An arginine on a helix sits amid the site where a nanobody meets its target, a YdhG-like domain-containing protein from Actinomycetes.

Target sequence: MATVDEFLDSLSPREHRAKLEEILNWVARTWPEMELVVKWNQPMFLHHGTFIIGFSAFPKNIAVAPEPALIDRMRGDIEASGYTTTQRLFRIGWTDPIDYSLLTRIIETQISEKATVTTLWRP

Starting binder sequence: EVQLVESGGGLVQPGRSLTLSCAASGFTVSSYETGWYRQAPGKQRELVAAIYGSSTDYADSVKGRFTISRDNAKNSIYLQMNSLRPEDTALYYCARFRLSGNRARFVWGQGTQVTVSS

In silico complex, binder last:
């Protein structure tokens, strides 16, 4: 199983490493009750065993995965921040500013909506 | 051995100010992310303010009212809390934070109680 350090060390150039490290540190320090795990070579945050949000790296962007139901609910807000979406993820370009207010709303919405979920994914 | 010791909590009336202090030992505060967290009864512990390098981060609910600072000579961090409100009532913890290995790693102090009430 990869570690967060191994995931970050796999990133090139150094600017990509720094940007993802900033996001991961911010999530982890802001919600200390969440558990960080690395699965499928990507960091994922869990809250009481259920998936909240995951991050991965592509050549042109960071991919952020907060589950399709969240994407559907918040697509307008996500796109208003300047990020493109798919059904399952949205993209933060490596030179785009990180919209921490959006990320906060996404994470808190996931925590709230999944408060009684004990399985990894939404039922 | 790493330790964080908070002080400065108490009972105050709304609109008043308090300063919390956190003395660190066993590590250099300027070399780590450190911050203040709070936990009200029945709620999860939440970030109040963090400091690392030249950067700070604040919860939206305290922006403009609270200020985190660091004194490297005293190896301490502080939280200036102005315009206190009843909803600021909580146990306040000093913390050191670092991602290492496959998890987030926190070191917590014992906490200092802040109660804002008429």
């Amino acid at each position: 199983m990869a570690t967060v350090d191994e995931f970050l060390d796999s990133l090139s150039p150094r600017e990509h490493r720094a940007k993802l490290e900033e996001i991961l540190n911010w999530v982890a320090r802001t919600w200390p009750e969440m558990e960080l795990v690395v699965k499928w070579n990507q960091p994922m945050f869990l809250h009481h065993g259920t998936f909240i949000i995951g991050f991965s790296a592509f050549p042109k962007n960071i991919a952020v995965a907060p589950e399709p139901a969240l994407i559907d609910r918040m697509r307008g807000d996500i796109e208003a921040s300047g990020y493109t979406t798919t059904q399952r993820l949205f993209r933060i370009g490596w030179t785009d500013p990180i919209d921490y207010s959006l990320l906060t709303r996404i994470i808190e919405t996931q925590i709230s909506e999944k408060a009684t979920v004990t399985t990894l994914w939404r039922p | 051995e790493v330790q964080l010791v908070e002080s400065g909590g108490g009972l105050v009336q709304p609109g008043r100010s308090l300063t919390l202090s956190c003395a660190a030992s066993g590590f250099t505060v300027s070399s780590y992310e450190t911050g203040w967290y709070r936990q009200a009864p029945g709620k999860q512990r939440e970030l109040v303010a963090a400091i690392y390098g030249s950067s700070t981060d604040y919860a939206d609910s305290v922006k403009g009212r609270f200020t985190i600072s660091r004194d490297n000579a005293k190896n301490s961090i502080y939280l200036q809390m102005n315009s206190l409100r009843p909803e600021d009532t909580a146990l306040y913890y000093c913390a050191r934070f670092r991602l290492s290995g496959n998890r987030a790693r926190f070191v917590w102090g014992q906490g200092t109680q802040v109660t804002v009430s008429s």

All complexes here are modeled, and the binding outcomes drawn from them are predictions, not measurements. Numbering runs sequentially along each chain, without an antibody scheme. Each trial alters the incumbent, the best design so far. Replaced residues belong to the binder, and the partners they touch belong to the target.

Problem: In CDR3, Phe97 rests against the target's Asn25, Ala28 and Arg29, and Phe106 against Pro32. Is Phe97Tyr/Phe106Tyr enhancing, neutral or detrimental for affinity?

Solution: Strongly detrimental, by prediction. No reliable binding arrangement emerges. An added hydroxyl may be hard to bury, but neither replacement can be singled out.

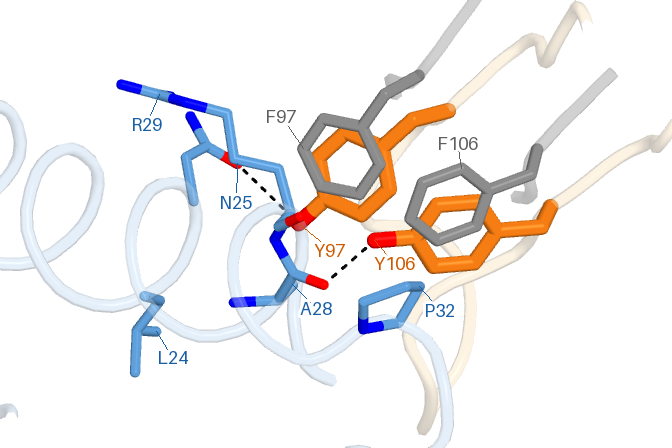
Phe97Tyr/Phe106Tyr, with old side chains gray, new ones orange, and target residues including Asn25, Arg29 and Pro32 blue. In every panel, a dashed line is a polar contact in that particular model; the text counts only contacts that most of the models share.

Problem: Tyr52 in CDR2 touches and hydrogen-bonds to Arg29, which Phe97 also contacts. In what direction, if any, would Tyr52Glu/Phe97Gln move binding?

Solution: Predicted binding falls steeply. The binder cannot be placed with confidence, perhaps because flexible polar groups substitute poorly for two aromatic rings.

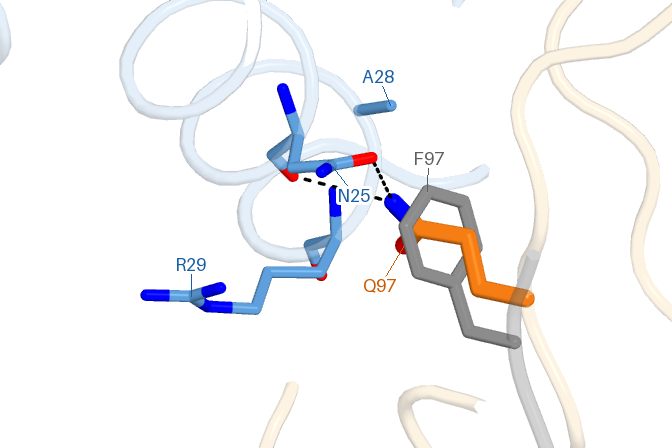
Phe97Gln beside target Asn25, Ala28 and Arg29.

Problem: Phe106 leans on Pro32. How does Phe106Trp compare with the incumbent?

Solution: It probably outperforms the incumbent, and is carried forward. Tryptophan keeps Pro32 and reaches Arg29, so its larger ring plausibly covers more of the site.

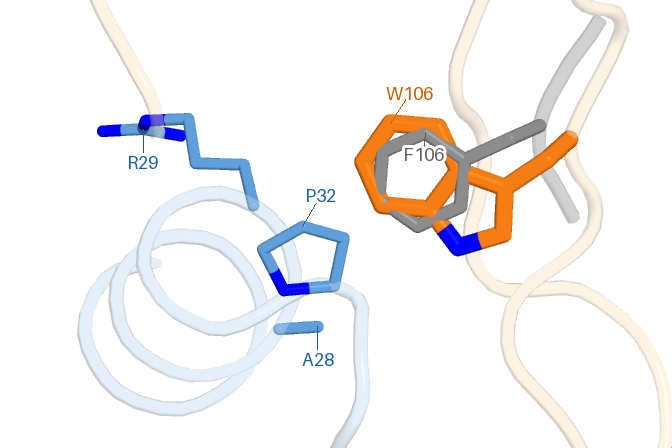
Phe106Trp with target Ala28, Arg29 and Pro32.

Problem: Leu99 in CDR3 contacts Leu24, Asn25 and Leu36. Where does Leu99Ile stand relative to the incumbent?

Solution: Far ahead in predicted binding, and it is kept. Isoleucine retains those partners and adds Val4, although binder Tyr37 stops packing against Arg29. Branching nearer the backbone seems to fit this hydrophobic patch better.

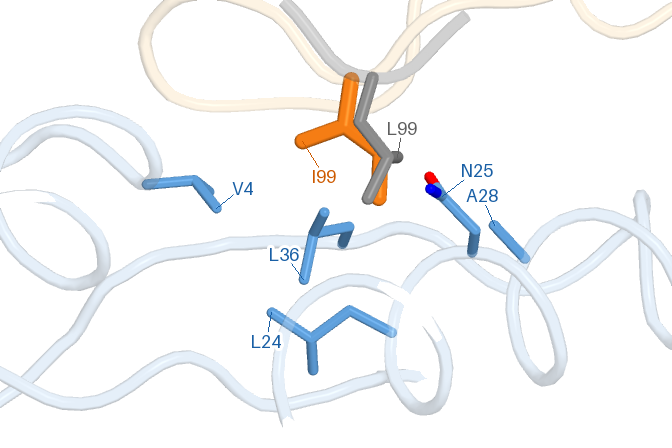
Leu99Ile among target Val4, Leu24, Asn25, Ala28 and Leu36.

Problem: Asp57 in CDR2 forms a salt bridge with Arg29. Is Asp57Gln likely to gain or lose affinity?

Solution: Likely neither; predicted affinity holds, and the incumbent stays. Glutamine hydrogen-bonds to Arg29, while binder Tyr52 and Ser55 gain bonds to Glu21 and Glu22. These may offset the lost salt bridge and the contacts binder Tyr37 gives up.

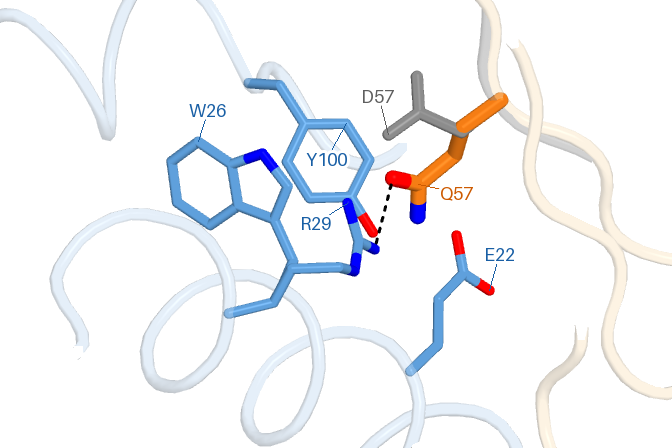
Asp57Gln near target Glu22, Trp26 and Arg29, with the old binder overlaid on the new pose.

Problem: Phe97 covers Asn25, Ala28 and Arg29, while the backbone of Gly101 in CDR3 hydrogen-bonds to Val4 and Asp5. How would you classify Phe97Thr/Gly101Asn?

Solution: Severely detrimental to computed binding. No dependable complex results. Threonine may be too small, or the loop may need glycine's flexibility; the pairing leaves this open.

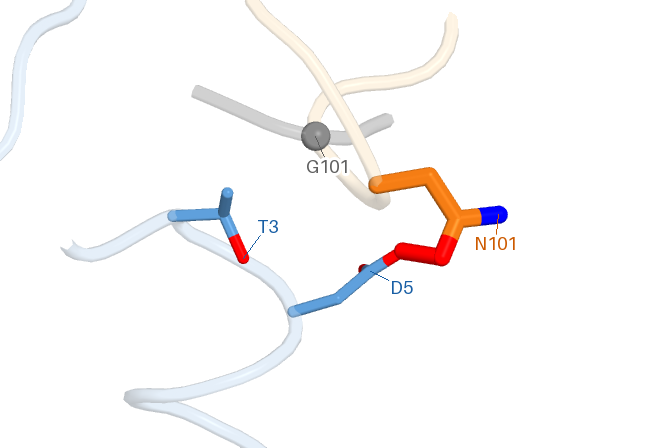
Gly101Asn beside target Thr3 and Asp5.

Problem: Asp57 pairs with the positive charge of Arg29. Which way, if any, would Asp57Arg move binding?

Solution: Sharply downward, in the model. The new arginine reaches the target's Trp26 and Tyr100 but lies close to Arg29. The surrounding contacts change as they do with glutamine, which points to charge repulsion as the cause.

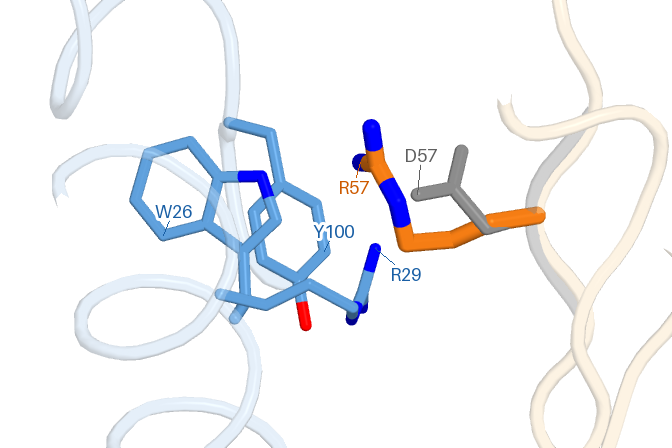
Asp57Arg with target Trp26, Arg29 and Tyr100, the old binder superposed on the new pose.

Problem: Asp57 bridges to Arg29, and the binder's Ser100 in CDR3 only grazes Asp5. How does Asp57Trp/Ser100His fare against the incumbent?

Solution: It is predicted to do better, and both replacements are adopted. Trp57 lies against the target's Glu22, Trp26 and Tyr100, and binder Tyr52 engages Glu21 and Glu22. His100 still hardly meets Asp5. Aromatic packing is a plausible explanation, though this trial does not separate the two replacements.

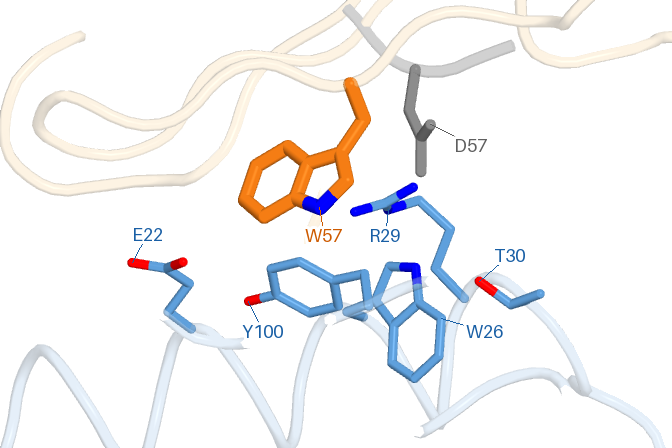
Asp57Trp among target Glu22, Trp26, Arg29 and Tyr100.

Problem: Trp57 now touches Glu22, Trp26 and Tyr100, and Phe97 spans Asn25, Ala28 and Arg29. Where does Trp57Asp/Phe97Leu stand?

Solution: Behind the incumbent in predicted binding. Aspartate restores the Arg29 salt bridge but abandons tryptophan's partners, and leucine misses Asn25. Either loss could contribute.

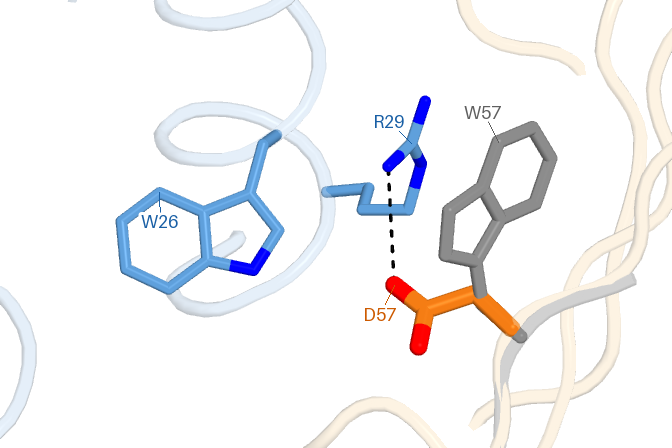
Trp57Asp near target Trp26 and Arg29, with the old binder overlaid on the new pose.

Problem: Phe97 lies along the helix at Asn25, Ala28 and Arg29. Should Phe97Ile gain or lose affinity?

Solution: It is expected to lose a great deal. Isoleucine keeps only Asn25, and binder residues 57, 99 and 102 each shed a contact, despite backbone bonds gained by Gly101. A short, branched side chain apparently cannot span the helix as the ring does.

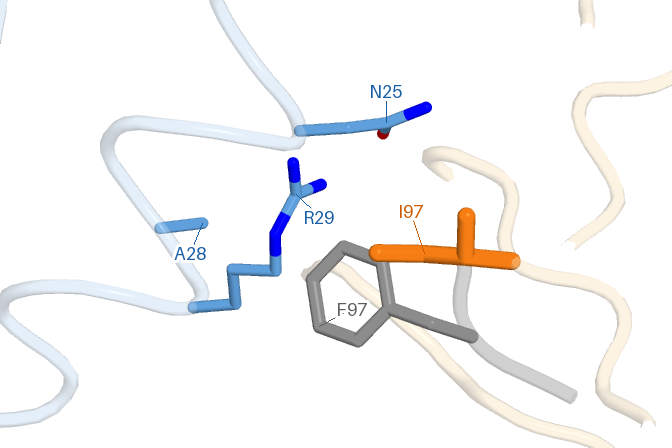
Phe97Ile against target Asn25, Ala28 and Arg29.

Problem: Asn102 in CDR3 hydrogen-bonds to the backbone of Ala2 and Val4 and touches Thr3 and Leu36. Is Asn102Tyr enhancing, neutral or detrimental?

Solution: Highly detrimental to modeled affinity. Tyrosine rests on Ala2 and Thr3 without those hydrogen bonds. The compact amide, able both to donate and to accept, probably suits exposed backbone better.

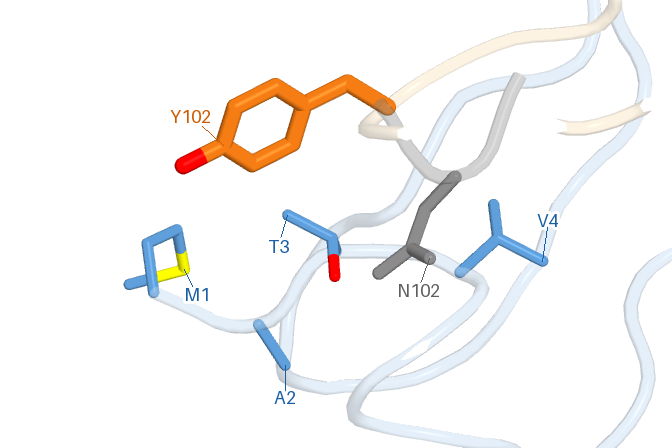
Asn102Tyr beside target Met1 through Val4, the old binder superposed on the new pose.

Problem: Trp57 sits against Glu22, Trp26 and Tyr100. In what direction would Trp57Asp alone move binding?

Solution: Downward, by prediction. The Arg29 salt bridge returns, but the aromatic packing disappears and binder Tyr52 releases Glu21. Because binder His100 stays, this comparison isolates a benefit from tryptophan, whose packing seems worth more than the charge pair.

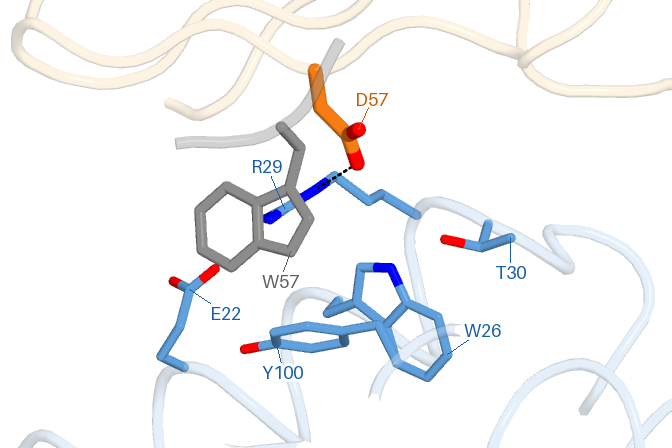
Trp57Asp with target Glu22, Trp26, Arg29 and Tyr100.

Problem: Asn102 bonds to the backbone at Ala2 and Val4 while touching Thr3 and Leu36. How does Asn102Ser compare with the incumbent?

Solution: It is predicted to underperform by a wide margin. Serine only brushes Thr3, Val4, Leu36 and Val37. Though polar, it is probably too short to bridge the backbone groups that asparagine holds.

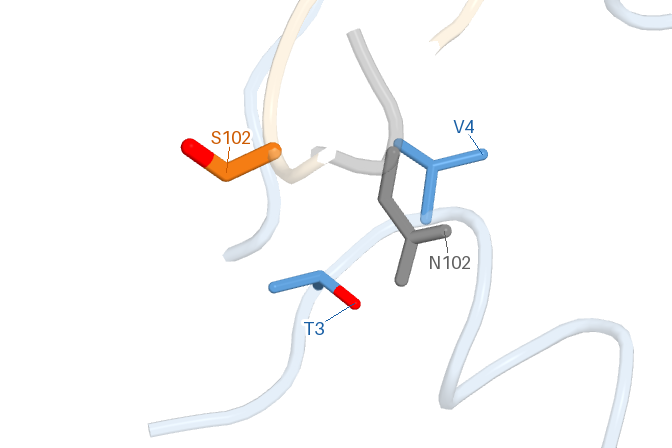
Asn102Ser beside target Thr3 and Val4, with the old binder overlaid on the new pose.

Problem: Trp57 meets the target at Glu22, Trp26 and Tyr100. Where does Trp57Glu stand relative to the incumbent?

Solution: Far behind in computed binding. Like aspartate, glutamate trades the packing for a salt bridge to Arg29. The contacts do not explain why it costs more than aspartate.

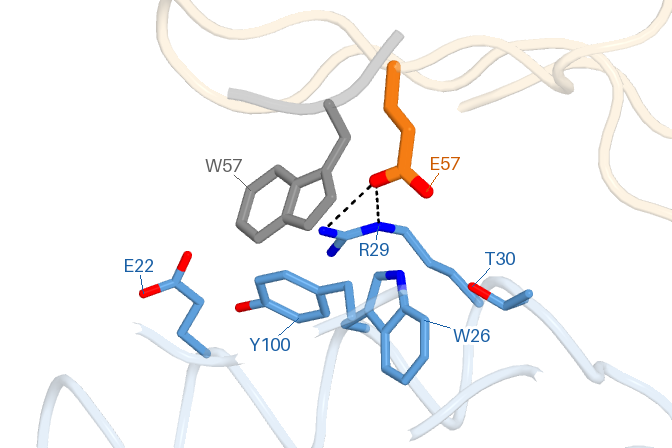
Trp57Glu among target Glu22, Trp26, Arg29 and Tyr100.

Problem: Trp57 covers Glu22, Trp26 and Tyr100, and Asn102 holds the backbone of Ala2 and Val4. Is Trp57Leu/Asn102Val likely to gain or lose affinity?

Solution: A large loss is predicted. The binder shifts on the target, leucine settles against Trp26 and Arg29, and valine finds no lasting partner. The missing ring and the missing amide may both matter.

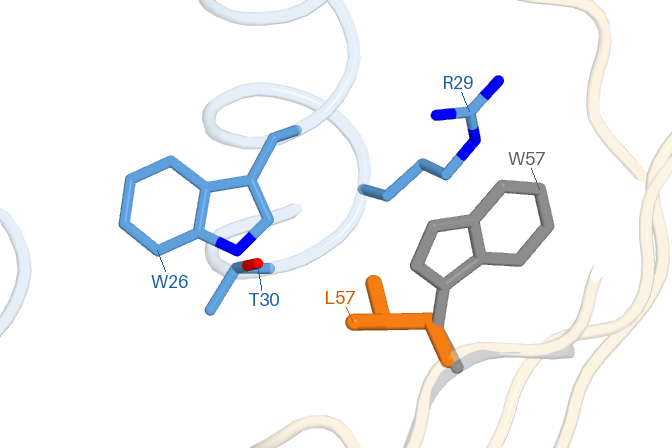
Trp57Leu near target Trp26, Arg29 and Thr30, the old binder superposed on the new pose.

Problem: From those same Trp57 and Asn102 contacts, is Trp57Arg/Asn102Thr enhancing, neutral or detrimental?

Solution: Strongly detrimental to predicted affinity. Arginine touches the target's Tyr100 but again brings positive charge near Arg29. Threonine leaves Ala2 and Val4 to contact Glu35 and Leu36, with a backbone hydrogen bond to the latter. Repulsion and the lost amide bonds are both plausible causes.

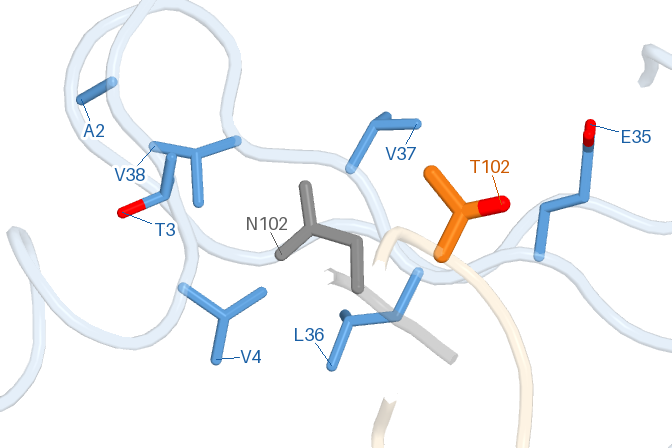
Asn102Thr with target Ala2, Val4, Glu35 and Leu36.

The best design overall is Asp57Trp/Leu99Ile/Ser100His/Phe106Trp, predicted to bind far better than the start, through a confidently modeled interface.

Final binder sequence: EVQLVESGGGLVQPGRSLTLSCAASGFTVSSYETGWYRQAPGKQRELVAAIYGSSTWYADSVKGRFTISRDNAKNSIYLQMNSLRPEDTALYYCARFRIHGNRARWVWGQGTQVTVSS

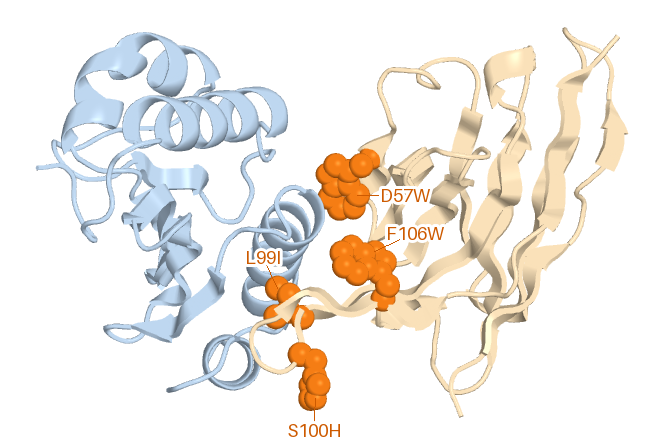
The whole final complex, target pale blue and binder pale orange, with side chains that differ from the start as orange spheres.

The predictions favor a binder that lays aromatic rings along the target's Arg29 helix: Phe97 across Asn25, Ala28 and Arg29, Trp106 against Arg29, and Trp57 against Glu22, Trp26 and nearby Tyr100. Binder Glu33 supplies the salt bridge to Arg29, while Tyr52 and Ser55 hydrogen-bond to Glu21 and Glu22. In CDR3, the predictions also favor isoleucine at 99 for the hydrophobic patch of Val4, Leu24 and Leu36, and asparagine at 102 for the backbone of Ala2 and Val4. Binder His100 has no demonstrated benefit of its own.

They disfavor a charged residue in place of Trp57, a smaller side chain in place of Phe97, and trading the Asn102 amide for either a bulky ring or a shorter group.